# Designing a minibinder for a bacterial four helix bundle protein

The target is a bacterial four helix bundle protein: MEERYSLTDQIRRSSRSVAANLAEAYRKRRYPKAFVSKLSDAEGEAAETQVWLQFARSFGYLSQDEEQHLSSLYDQIIGKIVTMINAPEKWSL

The starting binder is: MPIDFDSPEFRELRRRARSGGIDGDAARAELYALLVAAAADPDNPDREEALRVLLEFLEEDEDDD

Here is the predicted structure of the unmutated complex.
Amino acid sequence: MEERYSLTDQIRRSSRSVAANLAEAYRKRRYPKAFVSKLSDAEGEAAETQVWLQFARSFGYLSQDEEQHLSSLYDQIIGKIVTMINAPEKWSL
Amino acid sequence: MPIDFDSPEFRELRRRARSGGIDGDAARAELYALLVAAAADPDNPDREEALRVLLEFLEEDEDDD
């Protein structure tokens, strides 16, 4: 597996997937099971993004400061998504 | 943290997010994170605007990439 090719594609895809799954969750707010399902997907993609960021730092594509900054942002997203999953009625119409 | 969509910093981030390579990918990841964090906060007064901007950028990002 070509790691440089895989890393650039994976960061782009996983970070976009977090956003896309959140947007889809918003569209499904009326349907609590679907809402939670898309949020769970977003949470998984956020954690995956952190993994790829760690690899990018490890291979020298990102500095330690850049990797830590981005990873902390995705930690915040994960926390907010978990809160939404645990209280879906606050988001329902 | 609240997003100032009119700030020079946010505009620069959007510009960098359109560039290629690892620097563009990092900026894109940051942009998505900020917008998602704002949209996922029920107490954020900018959550609807963050979602609108997020959807706009998702559409731009689908263009052959």
């Amino acid at each position: 597996m070509e790691e440089r090719y895989s890393l650039t594609d994976q960061i782009r895809r996983s970070s976009r997937s977090v956003a896309a799954n959140l947007a889809e969750a918003y569209r499904k707010r009326r349907y609590p099971k679907a809402f939670v399902s898309k949020l769970s997907d977003a949470e998984g993609e956020a954690a995956e993004t952190q993994v790829w960021l760690q690899f990018a730092r490890s291979f020298g594509y990102l500095s330690q400061d850049e990797e830590q900054h981005l990873s902390s942002l995705y930690d915040q997203i994960i926390g907010k998504i978990v809160t939404m999953i645990n209280a879906p009625e606050k988001w329902s119409l | 943290m609240p997003i100032d969509f009119d700030s020079p910093e946010f505009r620069e981030l959007r510009r960098r997010a359109r560039s290629g390579g690892i620097d563009g990918d990092a900026a894109r990841a940051e942009l998505y994170a900020l917008l998602v964090a704002a949209a996922a906060d029920p107490d954020n007064p900018d959550r609807e605007e963050a979602l609108r901007v997020l959807l706009e950028f998702l559409e731009e990002d689908e263009d052959d990439d």

Every structure and outcome here is a computed prediction rather than a measurement.

## D25N and P42E

Binder Asp25 grazes target Thr8, Ile11 and Arg12, while loop residue Pro42 rests on target Trp91. True or false: D25N with P42E would boost predicted affinity?

True, and this variant becomes the best design so far. Asn25 packs against Thr8 and Arg12 and hydrogen-bonds to the Thr8 backbone, while Glu42 still meets Trp91. The new bond may explain the gain, though neither substitution is tested alone.

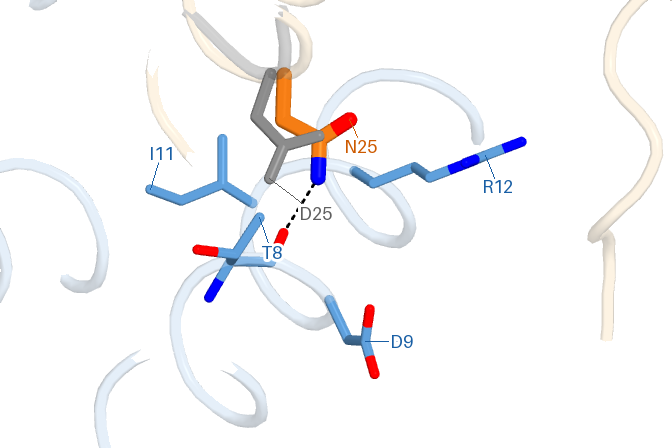
D25N beside target Thr8, Ile11 and Arg12, with the old side chain gray, the new orange and target residues blue. Throughout, dashed lines are the polar contacts of just the one model drawn; some don't hold up in repeat predictions, and the text doesn't count them.

## A29L and E62R

Binder Ala29 sits against target Tyr74, and Glu62 skims target Arg12. How would A29L with E62R shift binding?

It would likely weaken, so both are dropped. Leu29 reaches target Ile11 and Leu70, but binder Asn25 loses its backbone bond. Leucine may crowd the helix, and Arg62 brings positive charge near target Arg16.

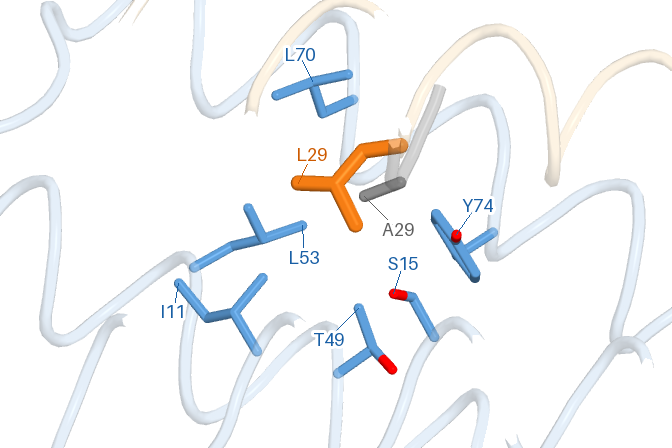
A29L with target Ile11, Leu70 and Tyr74.

## L55Q and D64W

Binder Leu55 brushes target Ala23 and Arg27, and Asp64 has no lasting contact. Do L55Q and D64W reduce affinity?

No, predicted affinity seems steady, and neither is kept. Both new side chains stay peripheral, which probably explains the tolerance.

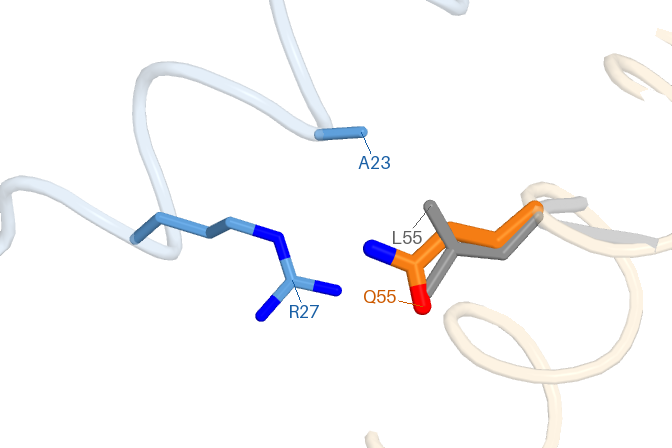
L55Q with target Ala23 and Arg27.

## V36A and L51E

Binder Val36 nestles among target Val18, Ala19, Leu22 and Ile77, while Leu51 lies on target Ala23 and Tyr26. True or false: V36A with L51E would raise affinity?

False; predicted affinity falls sharply, and both are discarded. Ala36 hardly reaches its neighbors, and Glu51 holds only Tyr26. Both probably sacrifice hydrophobic packing.

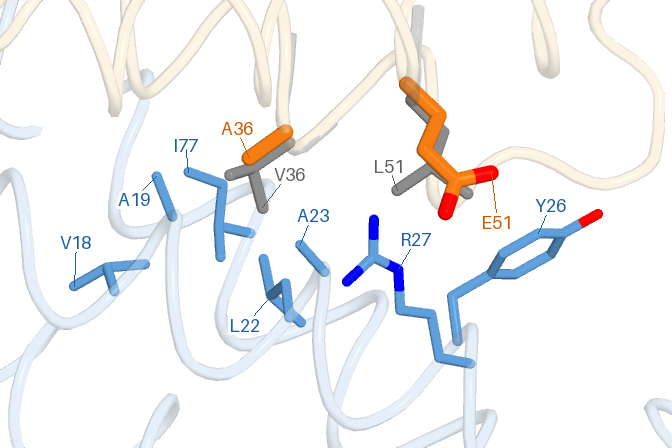
V36A and L51E with target Ala19, Leu22, Tyr26 and Ile77.

## Y32W, A33I and E42Y

Binder Tyr32 covers target Ser15, Arg16 and Ala19, Ala33 meets target Leu73 and Tyr74, and Glu42 touches target Trp91. What would Y32W, A33I and E42Y do to binding?

It would likely weaken greatly, so none is kept. The binder cannot be placed reliably, leaving no contacts to interpret. Added bulk on helix 2 may be responsible.

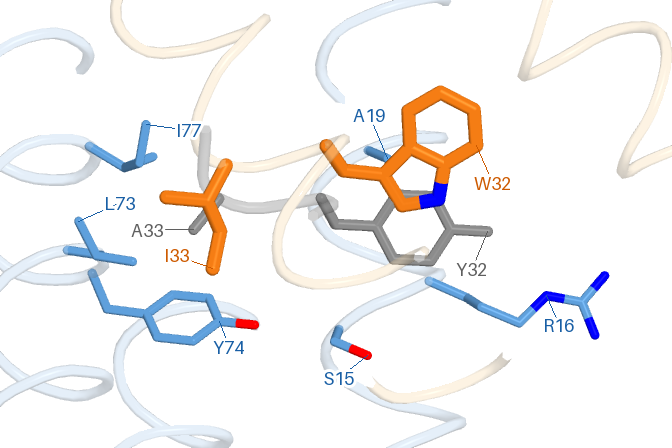
Y32W and A33I with target Ser15, Arg16, Leu73 and Tyr74.

## R28Y and A39L

Binder Arg28 lies against the similarly charged target Arg12, and Ala39 makes a backbone hydrogen bond to target Tyr26. Do R28Y and A39L lower affinity?

Yes, predicted affinity decreases, and both are dropped. Tyr28 contacts target Arg12 and Arg16, and Leu39 contacts target Leu22 and Tyr26. However, binder Ala37 and Asp41 lose hold of target Lys80, suggesting that the helix shifts.

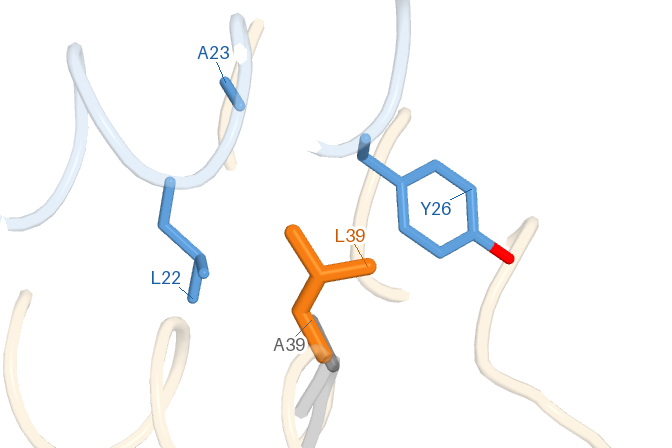
A39L with target Leu22, Ala23 and Tyr26.

## A33I, A40L and L58M

Binder Ala33 faces target Leu73 and Tyr74, Ala40 faces target Lys80, and Leu58 spans target Arg16, Ala19 and Ala20. True or false: A33I, A40L and L58M would improve affinity?

False; predicted affinity drops steeply, and none is retained. Ile33 adds target Leu70, Leu40 adds target Ile77 and Met84, and Met58 packs less on Arg16. Binder Ile22 changes partners, hinting that the enlarged residues displace helix 2.

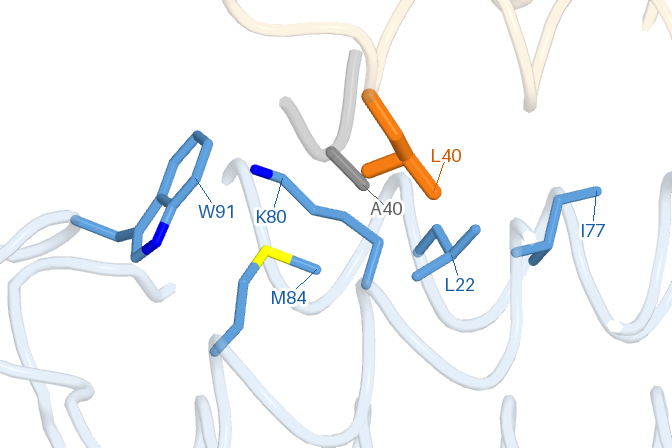
A40L with target Ile77, Lys80 and Met84.

## A38E and F57V

Neither Ala38 nor Phe57 of the binder touches the target consistently. How would binding respond to A38E and F57V?

It would probably strengthen, making this the best design so far. The new residues also stay off the target, but binder Asp65 forms salt bridges with target Arg12 and Arg16, and binder Asp61 gains a backbone hydrogen bond to Arg12. The effect may be indirect, through a repositioned binder tail.

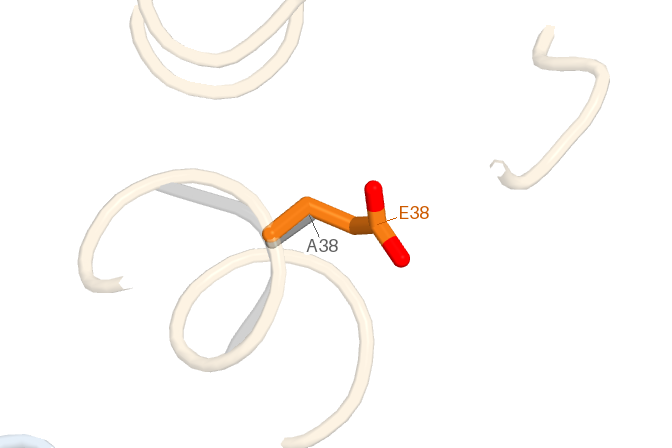
A38E, with no target residue near enough to draw.

## A39I, E42P and L51F

Binder Ala39 bonds through its backbone to target Tyr26, Glu42 meets target Lys90 and Trp91, and Leu51 covers target Ala23 and Tyr26. Do A39I, E42P and L51F reduce affinity?

No, predicted affinity increases, and this becomes the best design so far. Ile39 packs on target Leu22 and Tyr26, Phe51 extends to target Arg27, and the restored Pro42 keeps Trp91. Fuller packing around Tyr26 plausibly helps, although Leu39 made similar contacts in a weaker variant.

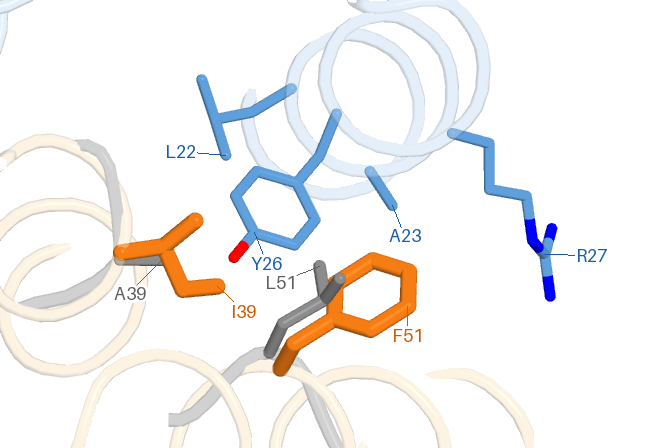
L51F and A39I with target Leu22, Ala23, Tyr26 and Arg27.

## A26M and Y32M

Binder Ala26 just reaches target Leu62 and Leu70, while Tyr32 spans target Ser15, Arg16 and Ala19. True or false: A26M with Y32M would boost affinity?

False; predicted affinity is much lower, so both are dropped. Met26 finds a hydrophobic patch including target Ile11 and Leu70, but Met32 retains only Ala19. Losing tyrosine's broad ring may outweigh the added packing.

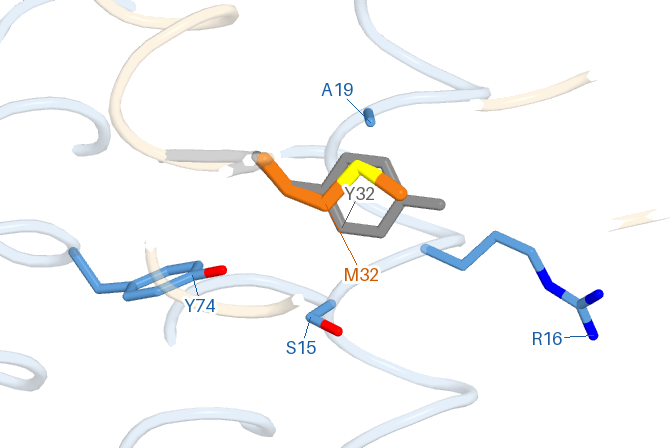
Y32M with target Ser15, Arg16 and Ala19.

## E30T, A40H and D41L

Binder Glu30 hydrogen-bonds to target His69 and lies along Leu70 and Leu73. Binder Ala40 meets target Lys80 and Met84, and Asp41 grazes target Trp91. How would E30T, A40H and D41L affect binding?

It would likely weaken severely, and none is kept. No dependable binding arrangement emerges. Threonine may be too short to reach His69, and histidine too large for position 40.

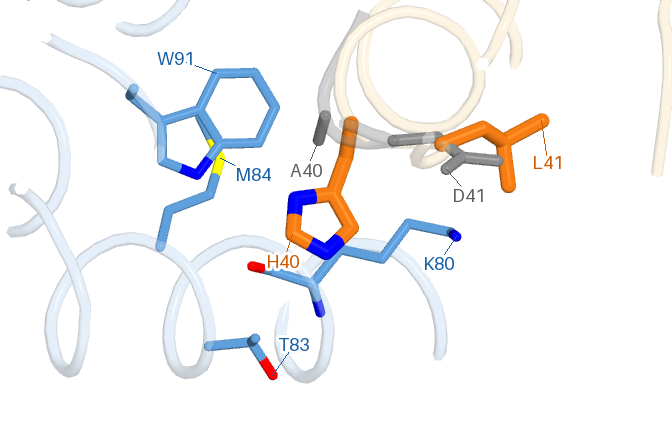
A40H and D41L, overlaid on the earlier design's pose, with target Lys80, Met84 and Trp91.

## A37G and L58Y

Binder Ala37 touches target Lys80, and Leu58 rests on target Ala19 and Ala20. Do A37G and L58Y cost affinity?

No, predicted affinity is about level, and the best design so far stands. Gly37 makes a backbone hydrogen bond to Lys80, while Tyr58 trades Ala19 for target Arg16. These exchanges may roughly balance.

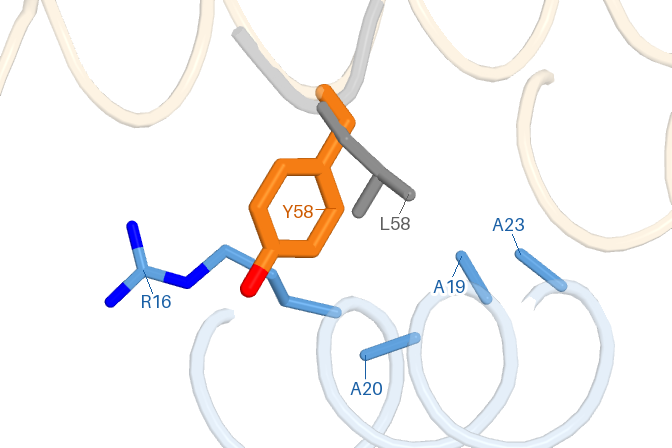
L58Y with target Arg16, Ala19 and Ala20.

## N25M, A37G and A40E

Binder Asn25 bonds to the backbone of target Thr8, Ala37 touches target Lys80, and Ala40 meets Lys80 and Met84. True or false: N25M, A37G and A40E would raise affinity?

False; predicted affinity plunges, and all are discarded. Met25 touches only target Ile11, Gly37 scarcely meets Lys80, and Glu40 adds target Thr83. Hydrogen bonds to target Thr8, His69 and Tyr74 vanish, suggesting that helix 2 slips.

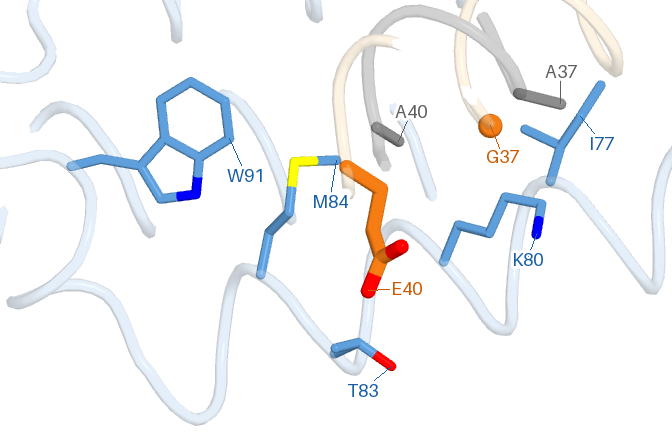
A40E and A37G with target Lys80, Thr83 and Met84.

## A29W and A40W

Binder Ala29 packs and hydrogen-bonds with target Tyr74, and Ala40 sits against target Lys80 and Met84. Where would A29W with A40W take binding?

It would likely become far weaker, so neither is kept. Trp29 reaches target Ile11, Ser15 and Leu53, and Trp40 reaches target Tyr26 and Trp91. Yet binder Glu30 loses target His69 and Leu70, as though the rings prop the helix away.

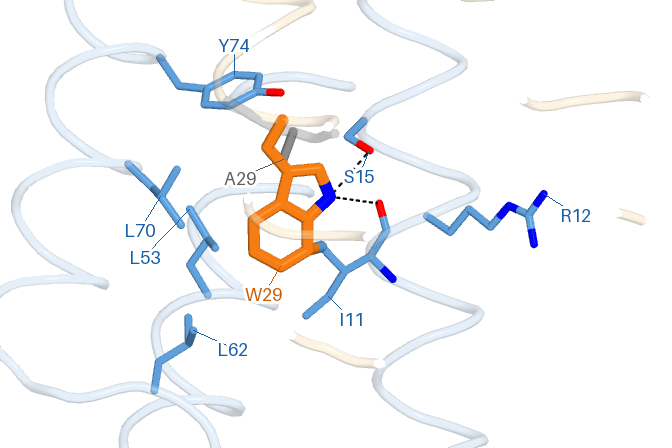
A29W with target Ile11, Ser15, Leu53 and Tyr74.

## E30I and Y32R

Binder Glu30 bonds to target His69, and Tyr32 lies across target Ser15, Arg16 and Ala19. Do E30I and Y32R reduce affinity?

Yes, predicted affinity drops greatly, and both are dropped. The binder's placement becomes uncertain, so any explanation is tentative. Isoleucine cannot supply the side-chain hydrogen bond, and arginine could repel Arg16.

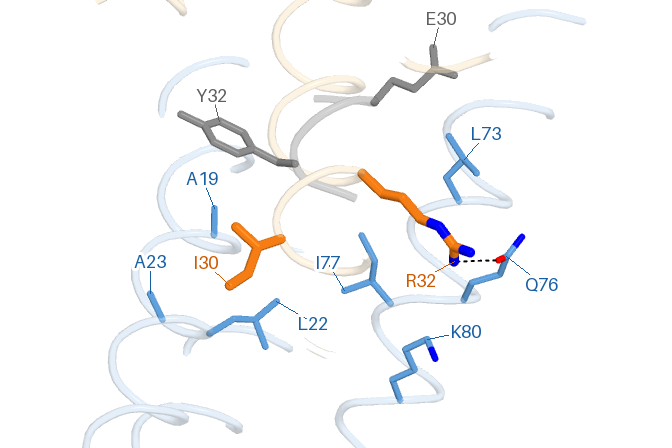
Y32R and E30I with target Ala19, Leu22, Leu73 and Ile77.

## N25T, A40L and F51E

Binder Asn25 bonds to target Thr8, Ala40 meets target Lys80 and Met84, and Phe51 covers target Ala23, Tyr26 and Arg27. True or false: N25T, A40L and F51E would improve affinity?

False; predicted affinity is far lower, and none carries forward. Thr25 lacks the hydrogen bond, Leu40 adds target Leu22, and Glu51 forms a salt bridge with Arg27 but leaves Ala23. The charge pair apparently cannot offset the lost bond, lost ring and possible crowding.

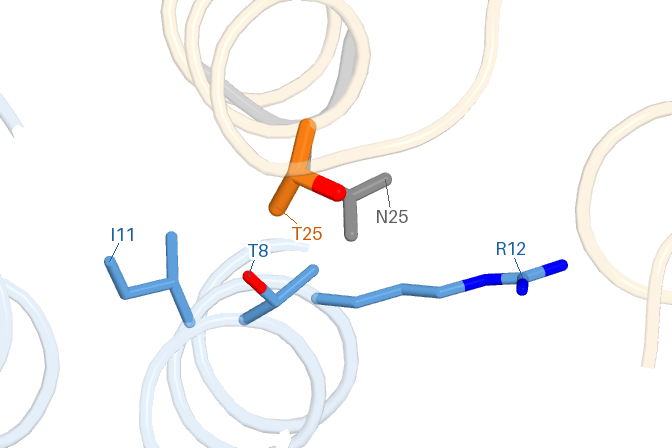
N25T with target Thr8, Ile11 and Arg12.

## E30V, P42F and R47L

Binder Glu30 bonds to target His69, Pro42 rests on target Trp91, and Arg47 bonds to target Tyr26. How would binding change with E30V, P42F and R47L?

It would likely weaken markedly, so none is kept. Phe42 spreads across target Tyr26, Phe35, Met84 and Trp91, but Val30 keeps only target Leu70, and Leu47 merely packs on Tyr26. The missing hydrogen bonds may matter more than the added surface.

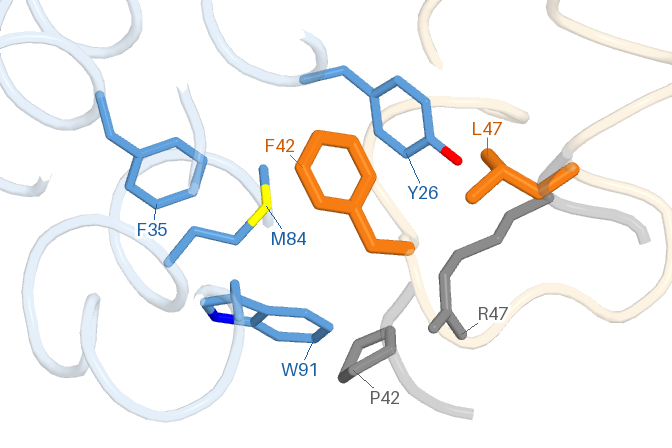
P42F and R47L with target Tyr26, Phe35, Met84 and Trp91.

## What the target asks of a binder

The best design overall carries D25N, A38E, A39I, L51F and F57V, and is predicted to bind far better than the start: MPIDFDSPEFRELRRRARSGGIDGNAARAELYALLVAEIADPDNPDREEAFRVLLEVLEEDEDDD

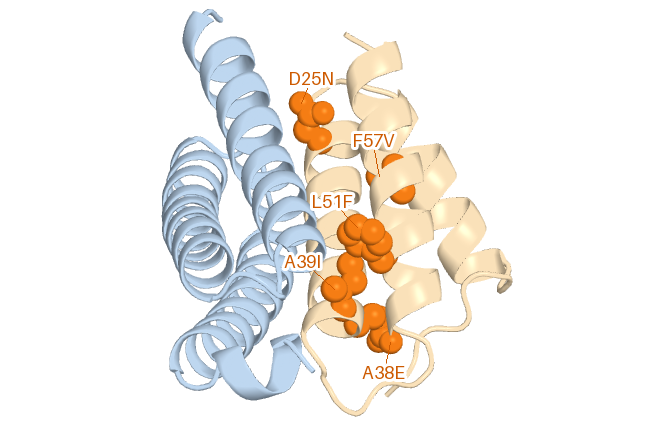
The final complex, with the target pale blue, the binder pale orange and side chains that differ from the start as orange spheres.

Substitutions always came in groups, so individual preferences are inferred. Along binder helix 2, the predictions favor Asn25 bonding to target Thr8, Glu30 bonding to target His69, and Tyr32 covering target Ser15, Arg16 and Ala19. They favor hydrophobic Val36 against target Leu22 and Ile77, with small alanines at binder positions 29, 33 and 40.

Around target Tyr26, they favor binder Ile39 and Phe51 for packing and Arg47 for hydrogen bonding. An acidic binder tail, with Asp61 and Asp65, suits target Arg12 and Arg16.

The predictions argue against enlarging those three alanines, replacing Glu30 or Tyr32, shrinking Val36 or putting glutamate at position 51. Extra contacts tend not to help when existing hydrogen bonds are lost.